Scientist: The target is aminoglycoside 3'-phosphotransferase from Pseudomonadota: MRPLDLPPGWVRNIDLVPQTIGESGAWVYRAGAAHFIKSEPISPLAELPGEIERLRWLHDTGLPCPAVIDAADHGGRHWLLMTAVPGHDLASTPGVTSEVTAETAIRVVAEALRQLHGLDPASCPFDHRASIRVAAASARYHAGLYDGNDPDQGPADYARLIAGVPTAEDLVVTHGDACFPNFMAEDGHFTGFIDCGRLGVADRYQDLALACRSLDWNYGAASIPAFLAAYGIAEPDRAKLEWYTLLDEFF

The starting nanobody, numbered sequentially along its chain, is: QVQLQESGGGLVQAGGSLRLSCAASGSLLSAIRMGWYRQAPGKQRELVAAIRPSGFLIYANSVKGRFTISRDNAANTVYLQMNSLKPEDTAVYYCNVRLKGYLGVYEDYWGQGTQVTVSS

Here is the predicted structure of the unmutated complex.
């Protein structure tokens, strides 16, 4: 096994433990006890440069997330060295045996999103309003990157996306990928966000839809009212829940 | 660790039905897709059907209208109901779960496979 070709000046003799390696060519390594390295190939579709910018911004707000230690382009790849966030993510990871209850997941996710969505959206430079996200989804769809392989269902899904674009948006700073693996917790309480590459100003339902999707998938739809109540919504906008769930399918 | 165990394969005559089951052990809290692939001798593994947390279902064109995927969350089990089976459905069928891995990379887990043989 060849050593990783790390950026110049990065520690070469630290124990790098692989965490996950996805089909996209992205790499994640634990670097000692307190750090992670993330890397991906340089390409027009690379997400890591945007994640680095978002982590720097989010860290400066005082909300818990990885701190960027260093970032570099090297050997045809983007590289990120960052701090670890304490705790464990809400989803099972390889080697974790304890199960997260619906009550704990609801508390952690509602706590995290109330904090994030409480930030001043005018202070966030990342624009993810519906018109921008729909343009990106449209470009992906027409480039053949939509993963529905049913020739009737794909065009129907796209038509629904275009027809249902919200005309009014309740803008907040959103995580952009508010699913269980991206919330860290310890002792039943939120300890930080991870995978922040899609953070930006959008309707709060960008996050609420994906959180509800995670709850429904793992605990059933009966868990959703308790989460929305803990977040602070008594009467959810079901059209937005459905539309933002559909939007995510294009990414 | 997610472990997947398929069952329900076997020999059936054309026009018959089979129901495949995939029991998952371990946590699926990060699962972003569950489904079935198949591989016939000398061919590449191909998607047959999948279910996503959004409720979206995906079917290969060759099985649409004949096969139905479903999930029982309480039993942590995914099913593939296969009706109107044809000899060209003969393959090893694999259960697949895709998880969102730590820090945003994806992992795929596979079962051992179950043989489906459709005789004319």
């Amino acid at each position: 096994m060849r050593p990783l070709d790390l950026p110049p000046g990065w520690v070469r003799n630290i124990d790098l433990v692989p965490q996950t390696i996805g089909e996209s060519g992205a790499w994640v390594y634990r670097a000692g006890a307190a750090h992670f390295i993330k890397s991906e190939p340089i390409s027009p579709l690379a997400e890591l440069p945007g994640e680095i910018e978002r982590l720097r911004w989010l860290h400066d707000t005082g909300l818990p997330c990885p701190a960027v230690i260093d970032a570099a382009d090297h050997g045809g790849r983007h590289w990120l060295l960052m701090t670890a966030v304490p705790g464990h993510d809400l989803a099972s990871t390889p080697g974790v045996t304890s199960e997260v209850t619906a009550e704990t997941a609801i508390r952690v996710v509602a706590e995290a999103l109330r904090q994030l969505h409480g930030l001043d959206p005018a202070s966030c430079p990342f624009d993810h309003r519906a018109s921008i996200r729909v343009a990106a989804a449209s470009a992906r769809y027409h480039a053949g990157l939509y993963d529905g392989n049913d020739p009737d269902q794909g065009p129907a899904d796209y038509a629904r996306l275009i027809a249902g674009v919200p005309t009014a948006e309740d803008l907040v700073v959103t995580h952009g990928d508010a699913c269980f693996p991206n919330f860290m917790a310890e002792d039943g309480h939120f300890t930080g966000f991870i995978d922040c590459g899609r953070l930006g100003v959008a309707d709060r339902y960008q996050d609420l839809a994906l959180a509800c999707r995670s709850l429904d998938w793992n605990y059933g739809a009966a868990s959703i009212p308790a989460f929305l109540a803990a977040y602070g919504i008594a009467e959810p906008d079901r059209a937005k829940l459905e539309w933002y769930t559909l939007l995510d399918e294009f990414f | 660790q997610v472990q997947l165990q398929e069952s329900g394969g076997g020999l059936v005559q054309a026009g018959g039905s089979l129901r495949l089951s995939c029991a998952a052990s371990g946590s699926l809290l990060s699962a972003i897709r569950m489904g079935w692939y198949r591989q016939a001798p000398g061919k590449q593994r191909e998607l047959v059907a999948a279910i996503r947390p959004s409720g979206f279902l995906i079917y290969a064109n060759s099985v649409k209208g004949r096969f139905t995927i479903s999930r029982d969350n309480a039993a942590n089990t995914v099913y593939l109901q296969m009706n109107s089976l044809k000899p060209e459905d003969t393959a090893v069928y694999y259960c697949n779960v895709r998880l969102k891995g730590y820090l945003g990379v994806y992992e795929d887990y596979w079962g051992q496979g179950t043989q489906v043989t459709v005789s004319s």

Colleague: All structures and binding changes here are computed predictions, not lab measurements.

Scientist: How does S30G+L103W compare with the starting nanobody?

Colleague: It probably matches it, so the start remains the parent sequence. In CDR1, S30 rests against the target's A91, which glycine only brushes. In CDR3, L103 sits among the target's hydrophobic V28, F36, M82 and I194. Tryptophan keeps V28 but trades the others for K38 and D195, and the binder's K100 loses contact with the target's P181. The new contacts may offset the losses.

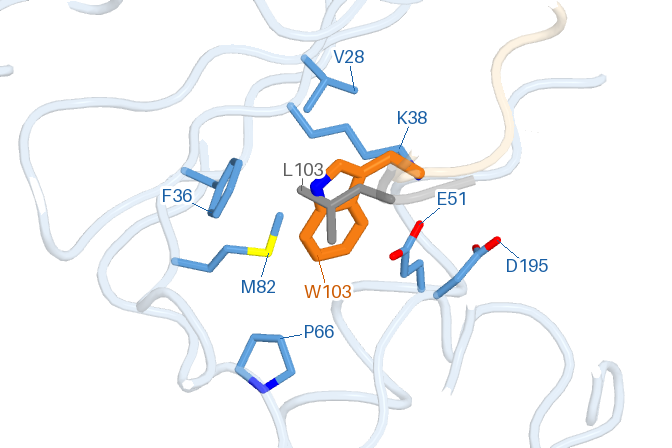
L103W near the target's V28, F36, K38, M82 and D195, with the old side chain gray, the new one orange and target residues blue. Each close-up shows one of several predicted models, with close polar atoms joined by dashes; only those that persist from model to model count as bonds in the text.

Scientist: Does R52Y+G104L hurt or help binding?

Colleague: It is predicted to hurt badly, and the variant is dropped. R52 in CDR2 forms salt bridges with the target's D147 and E249, while G104 in CDR3 grazes the target's D195. The variant cannot be placed reliably, so its contacts are unknown. Losing the positive charge or crowding the glycine's spot could each be responsible.

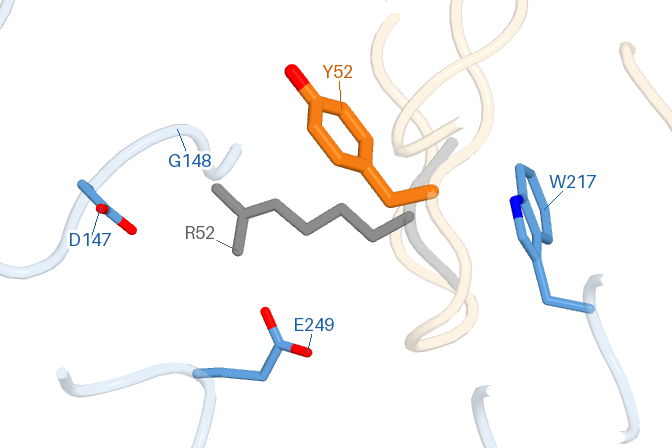
R52Y with the target's D147, G148, W217 and E249.

Scientist: Where does F56R+Y102F stand relative to the parent sequence?

Colleague: Ahead in the predictions, and it becomes the parent sequence. F56 in CDR2 lies against the target's D157, L246 and E249. Arginine forms salt bridges with both acids, contacts the target's Y146 and hydrogen-bonds to the backbone of its D147. A positive side chain plausibly suits this acidic patch better than a ring. In CDR3, F102 keeps tyrosine's contacts with the target's F36, M184 and I194. This variant alone cannot divide the credit.

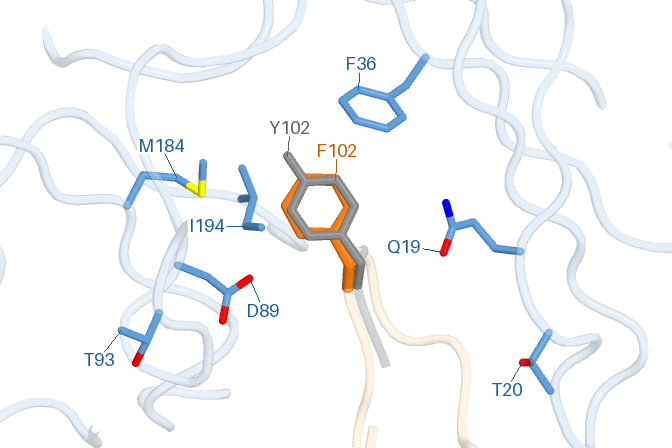
Y102F beside the target's F36, D89, M184 and I194.

Scientist: What does A31V do to the interaction?

Colleague: It is expected to tighten it, and the edit is carried forward. A31 in CDR1 touches the target's W217 and makes a backbone hydrogen bond to it. Valine keeps the contact without that bond. Its larger hydrophobic side chain may cover the tryptophan ring better.

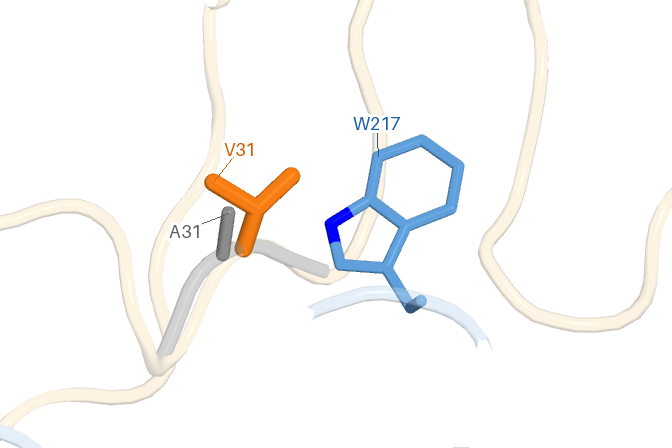
A31V next to the target's W217.

Scientist: How does Y59D measure up?

Colleague: It probably underperforms the parent sequence, which stays unchanged. Y59 in CDR2 just reaches the target's N149 and D150, whereas aspartate makes no lasting contact. The binder's L29 gains a contact with the target's F180, evidently without compensating. A negative charge near an acidic loop may be unfavorable, or the tyrosine may support the nanobody's own structure.

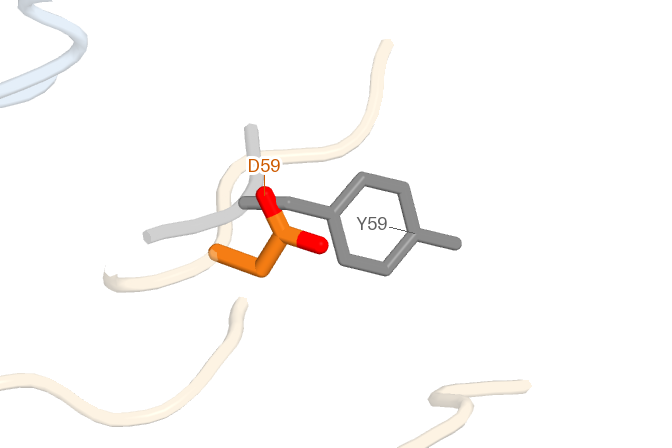
Y59D, with no target residue close enough to be drawn.

Scientist: Is R33A+G101L a help or a hindrance?

Colleague: A predicted help, so both edits join the parent sequence. Position 33 in CDR1 has no consistent target contact as either arginine or alanine. Position 101 in CDR3 only skims the target's P181 as either glycine or leucine, and the binder's V105 loses contact with the target's A26. The contacts don't explain the gain, and neither edit can be singled out.

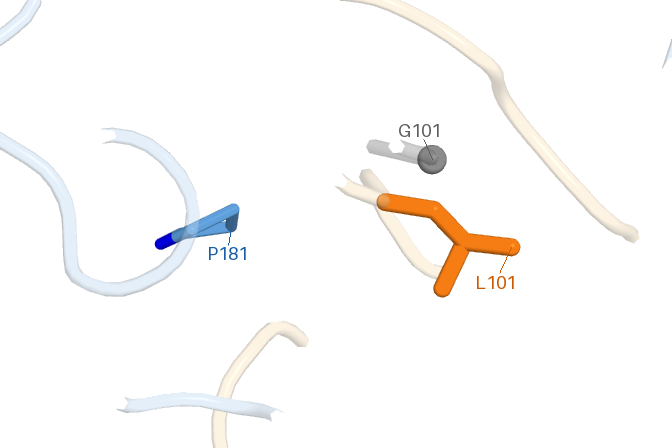
G101L near the target's P181.

Scientist: Where does R98Y+F102L land?

Colleague: Far behind the parent sequence in the predictions, so it is set aside. R98 in CDR3 forms a salt bridge with the target's E23, and tyrosine finds no steady partner. Leucine at 102 touches the same target residues as phenylalanine, now F36, D89 and I194, and the binder's L29 picks up the target's F180. The lost charge pair is the more visible suspect, though leucine could contribute.

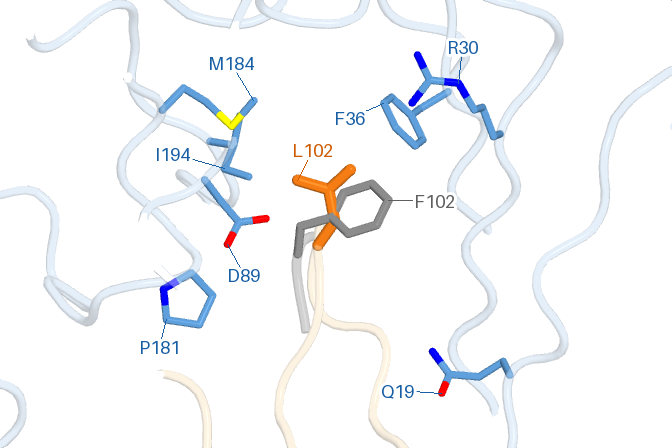
F102L with the target's F36, D89, M184 and I194.

Scientist: What happens to the interaction with R98W?

Colleague: It is predicted to loosen greatly, and R98 stays. No trustworthy binding arrangement emerges, but tryptophan cannot replace arginine's salt bridge to the target's E23. Both aromatic replacements at 98 accompany large losses, this one without a second edit, which suggests the charge pair matters.

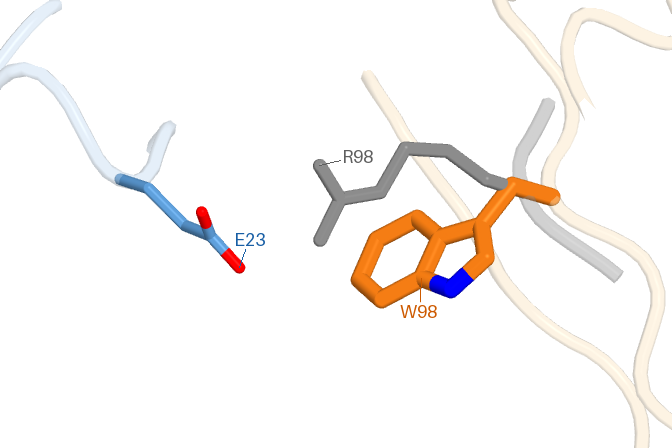
R98W with the target's E23.

Scientist: How does S54E+R56F fare?

Colleague: It probably underperforms the parent sequence by a wide margin, and neither edit is kept. In CDR2, S54 hydrogen-bonds to the target's E249, while R56 forms a salt bridge with it and hydrogen-bonds to the target's Y146 and D147 backbone. The variant's placement is too uncertain to read contacts from. Adding a negative charge while removing a positive one probably clashes with this acidic surface.

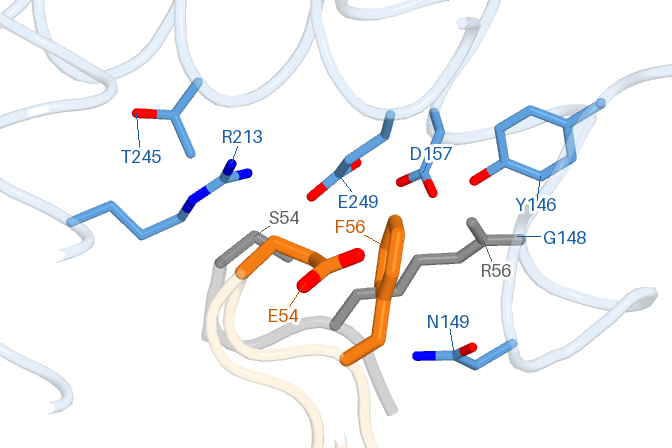
S54E+R56F near the target's Y146, N149, D157 and E249.

Scientist: Does L28W+L29N help or hurt?

Colleague: It is expected to hurt considerably, so the parent sequence stands. In CDR1, L28 lightly touches the target's E99 and N218, and tryptophan is similarly marginal, near W217 and N218. L29 nestles against the target's A91, V100 and N218, with a backbone hydrogen bond to N218. Asparagine keeps that bond and all but the V100 contact. A polar group may fit this partly hydrophobic site poorly, although the bulk at 28 could also be costly.

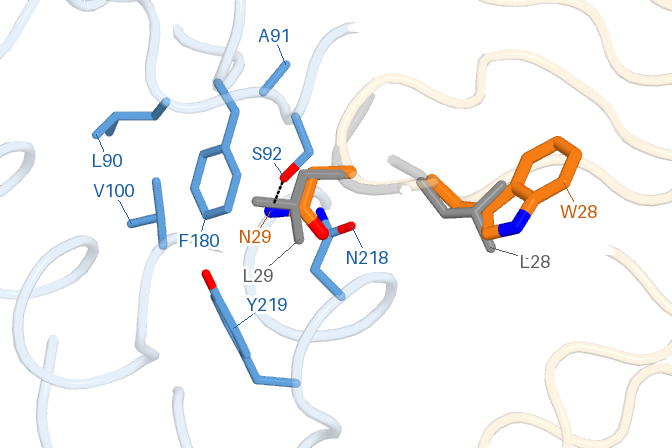
L28W+L29N with the target's A91, V100, F180, N218 and Y219.

Scientist: Where does F102Y stand?

Colleague: Level with the parent sequence in the predictions, so F102 remains. Both rings meet the target's F36, D89 and I194, and tyrosine adds M184. The hydroxyl seems to matter little, which points to F56R as the likely source of the earlier gain from F56R+Y102F.

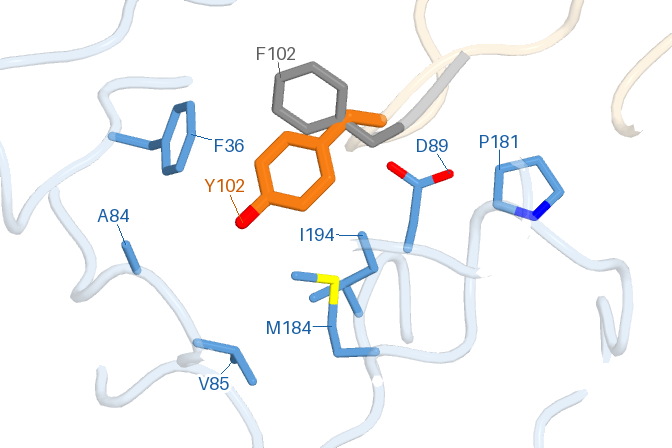
F102Y beside the target's F36, D89, M184 and I194.

Scientist: What effect does I51Y+F102S have on the interaction?

Colleague: It loosens it sharply in the predictions, and the variant is discarded. Position 51 in CDR2 contacts the target's W217 either way. Serine at 102 gives up the target's F36, D89 and I194 for glancing contact with K38 and D195. The nanobody shifts, and its L29 loses the target's A91, V100 and N218. It gains polar contacts, from its Y37 to the target's N149 and from its R52 to the target's Y146 and D157, but these apparently fall short. Losing the ring at 102 may unseat the binder, though the larger residue at 51 could too.

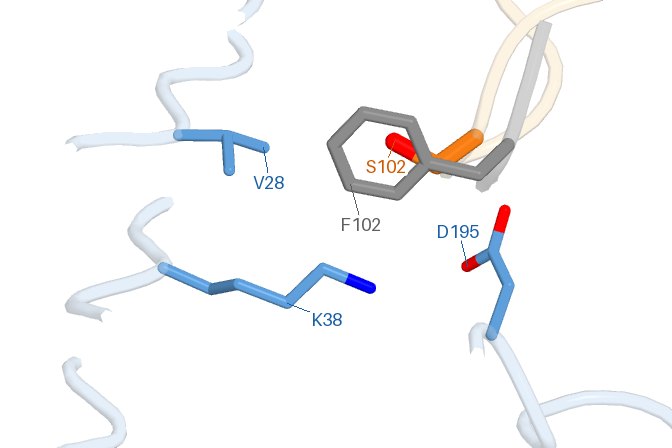
F102S near the target's V28, K38 and D195, with the old binder laid onto the new pose.

Scientist: How does L29F+M34L compare?

Colleague: It probably underperforms substantially, leaving the parent sequence as it is. In CDR1, phenylalanine keeps L29's contacts and adds the target's E99, F180 and Y219, while position 34 still touches the target's W217. The binder's S27 gains a hydrogen bond to the target's A91 backbone, and its R52 a salt bridge to the target's D147, though its S54 sits less snugly against the target's E249. These mostly added contacts don't account for the drop. A strained fit at either edited position is possible.

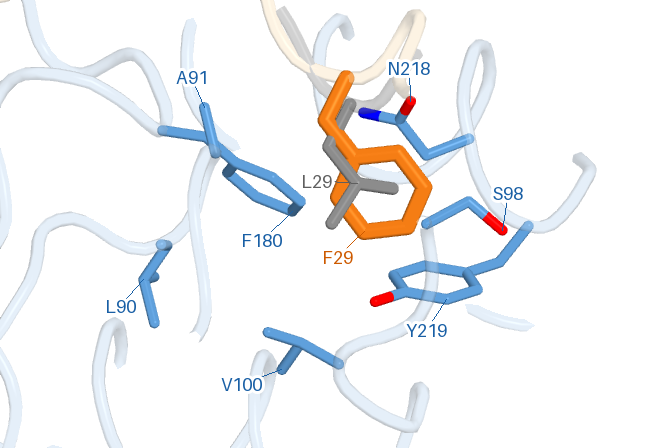
L29F among the target's A91, V100, F180, N218 and Y219.

Scientist: Does R56M+I58N hurt or help?

Colleague: It is predicted to hurt a great deal, and is not kept. Methionine at 56 still touches the target's E249 but loses arginine's salt bridge and hydrogen bonds. Nearby in CDR2, I58 grazes the target's D147, whereas asparagine hydrogen-bonds to it and contacts the target's N149. Elsewhere, the binder's S30 and V31 gain contacts with the target's A91 and W217, respectively, while its R52 and K100 lose close contact with the target's E249 and C179. The result fits a preference for positive charge at 56, although I58N may share the blame.

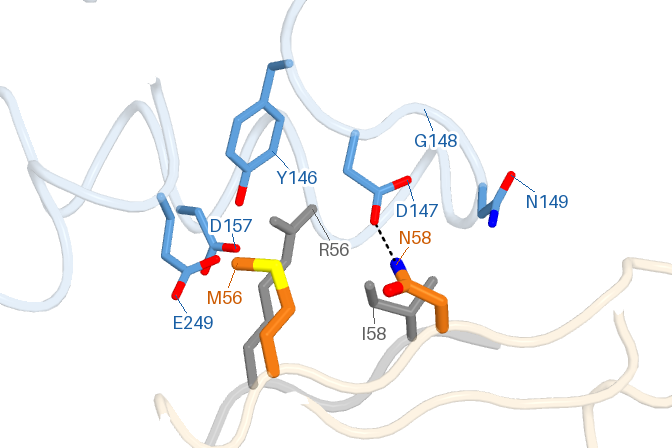
R56M+I58N with the target's Y146, D147, N149, D157 and E249.

Scientist: Which design comes out best overall?

Colleague: The one carrying A31V+R33A+F56R+G101L+Y102F. It is predicted to bind far better than the start, with a confidently modelled interface. Its sequence is: QVQLQESGGGLVQAGGSLRLSCAASGSLLSVIAMGWYRQAPGKQRELVAAIRPSGRLIYANSVKGRFTISRDNAANTVYLQMNSLKPEDTAVYYCNVRLKLFLGVYEDYWGQGTQVTVSS

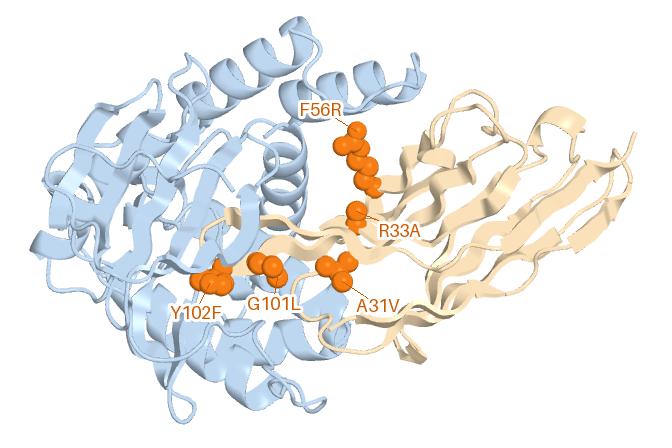
The whole final complex, with the target pale blue, the binder pale orange and side chains that differ from the start as orange spheres.

Scientist: What does this target want from a binder?

Colleague: The predictions favor positive side chains facing its acids. The binder's R52 and R56 pair with the target's E249, supported by a hydrogen bond from the binder's S54, and its R98 pairs with the target's E23. The binder's K100 meets the target's D177 and D195, and its K64 meets D150, though neither lysine is varied here.

They also favor well-fitted hydrophobic contacts. The binder's V31, M34, I51 and P53 gather around the target's W217, and its L29 sits against the target's A91 and V100. At binder position 102, phenylalanine or tyrosine suits the target's F36 and I194, with leucine or tryptophan tolerated next door at 103.

The predictions argue against replacing R98 with an aromatic residue or Y59 with aspartate. On the evidence of paired edits only, they also discourage removing the charge at 52 or 56, adding an acid at 54, shrinking 102 to serine, or making 29 polar or bulkier. More contacts alone do not guarantee better predicted binding.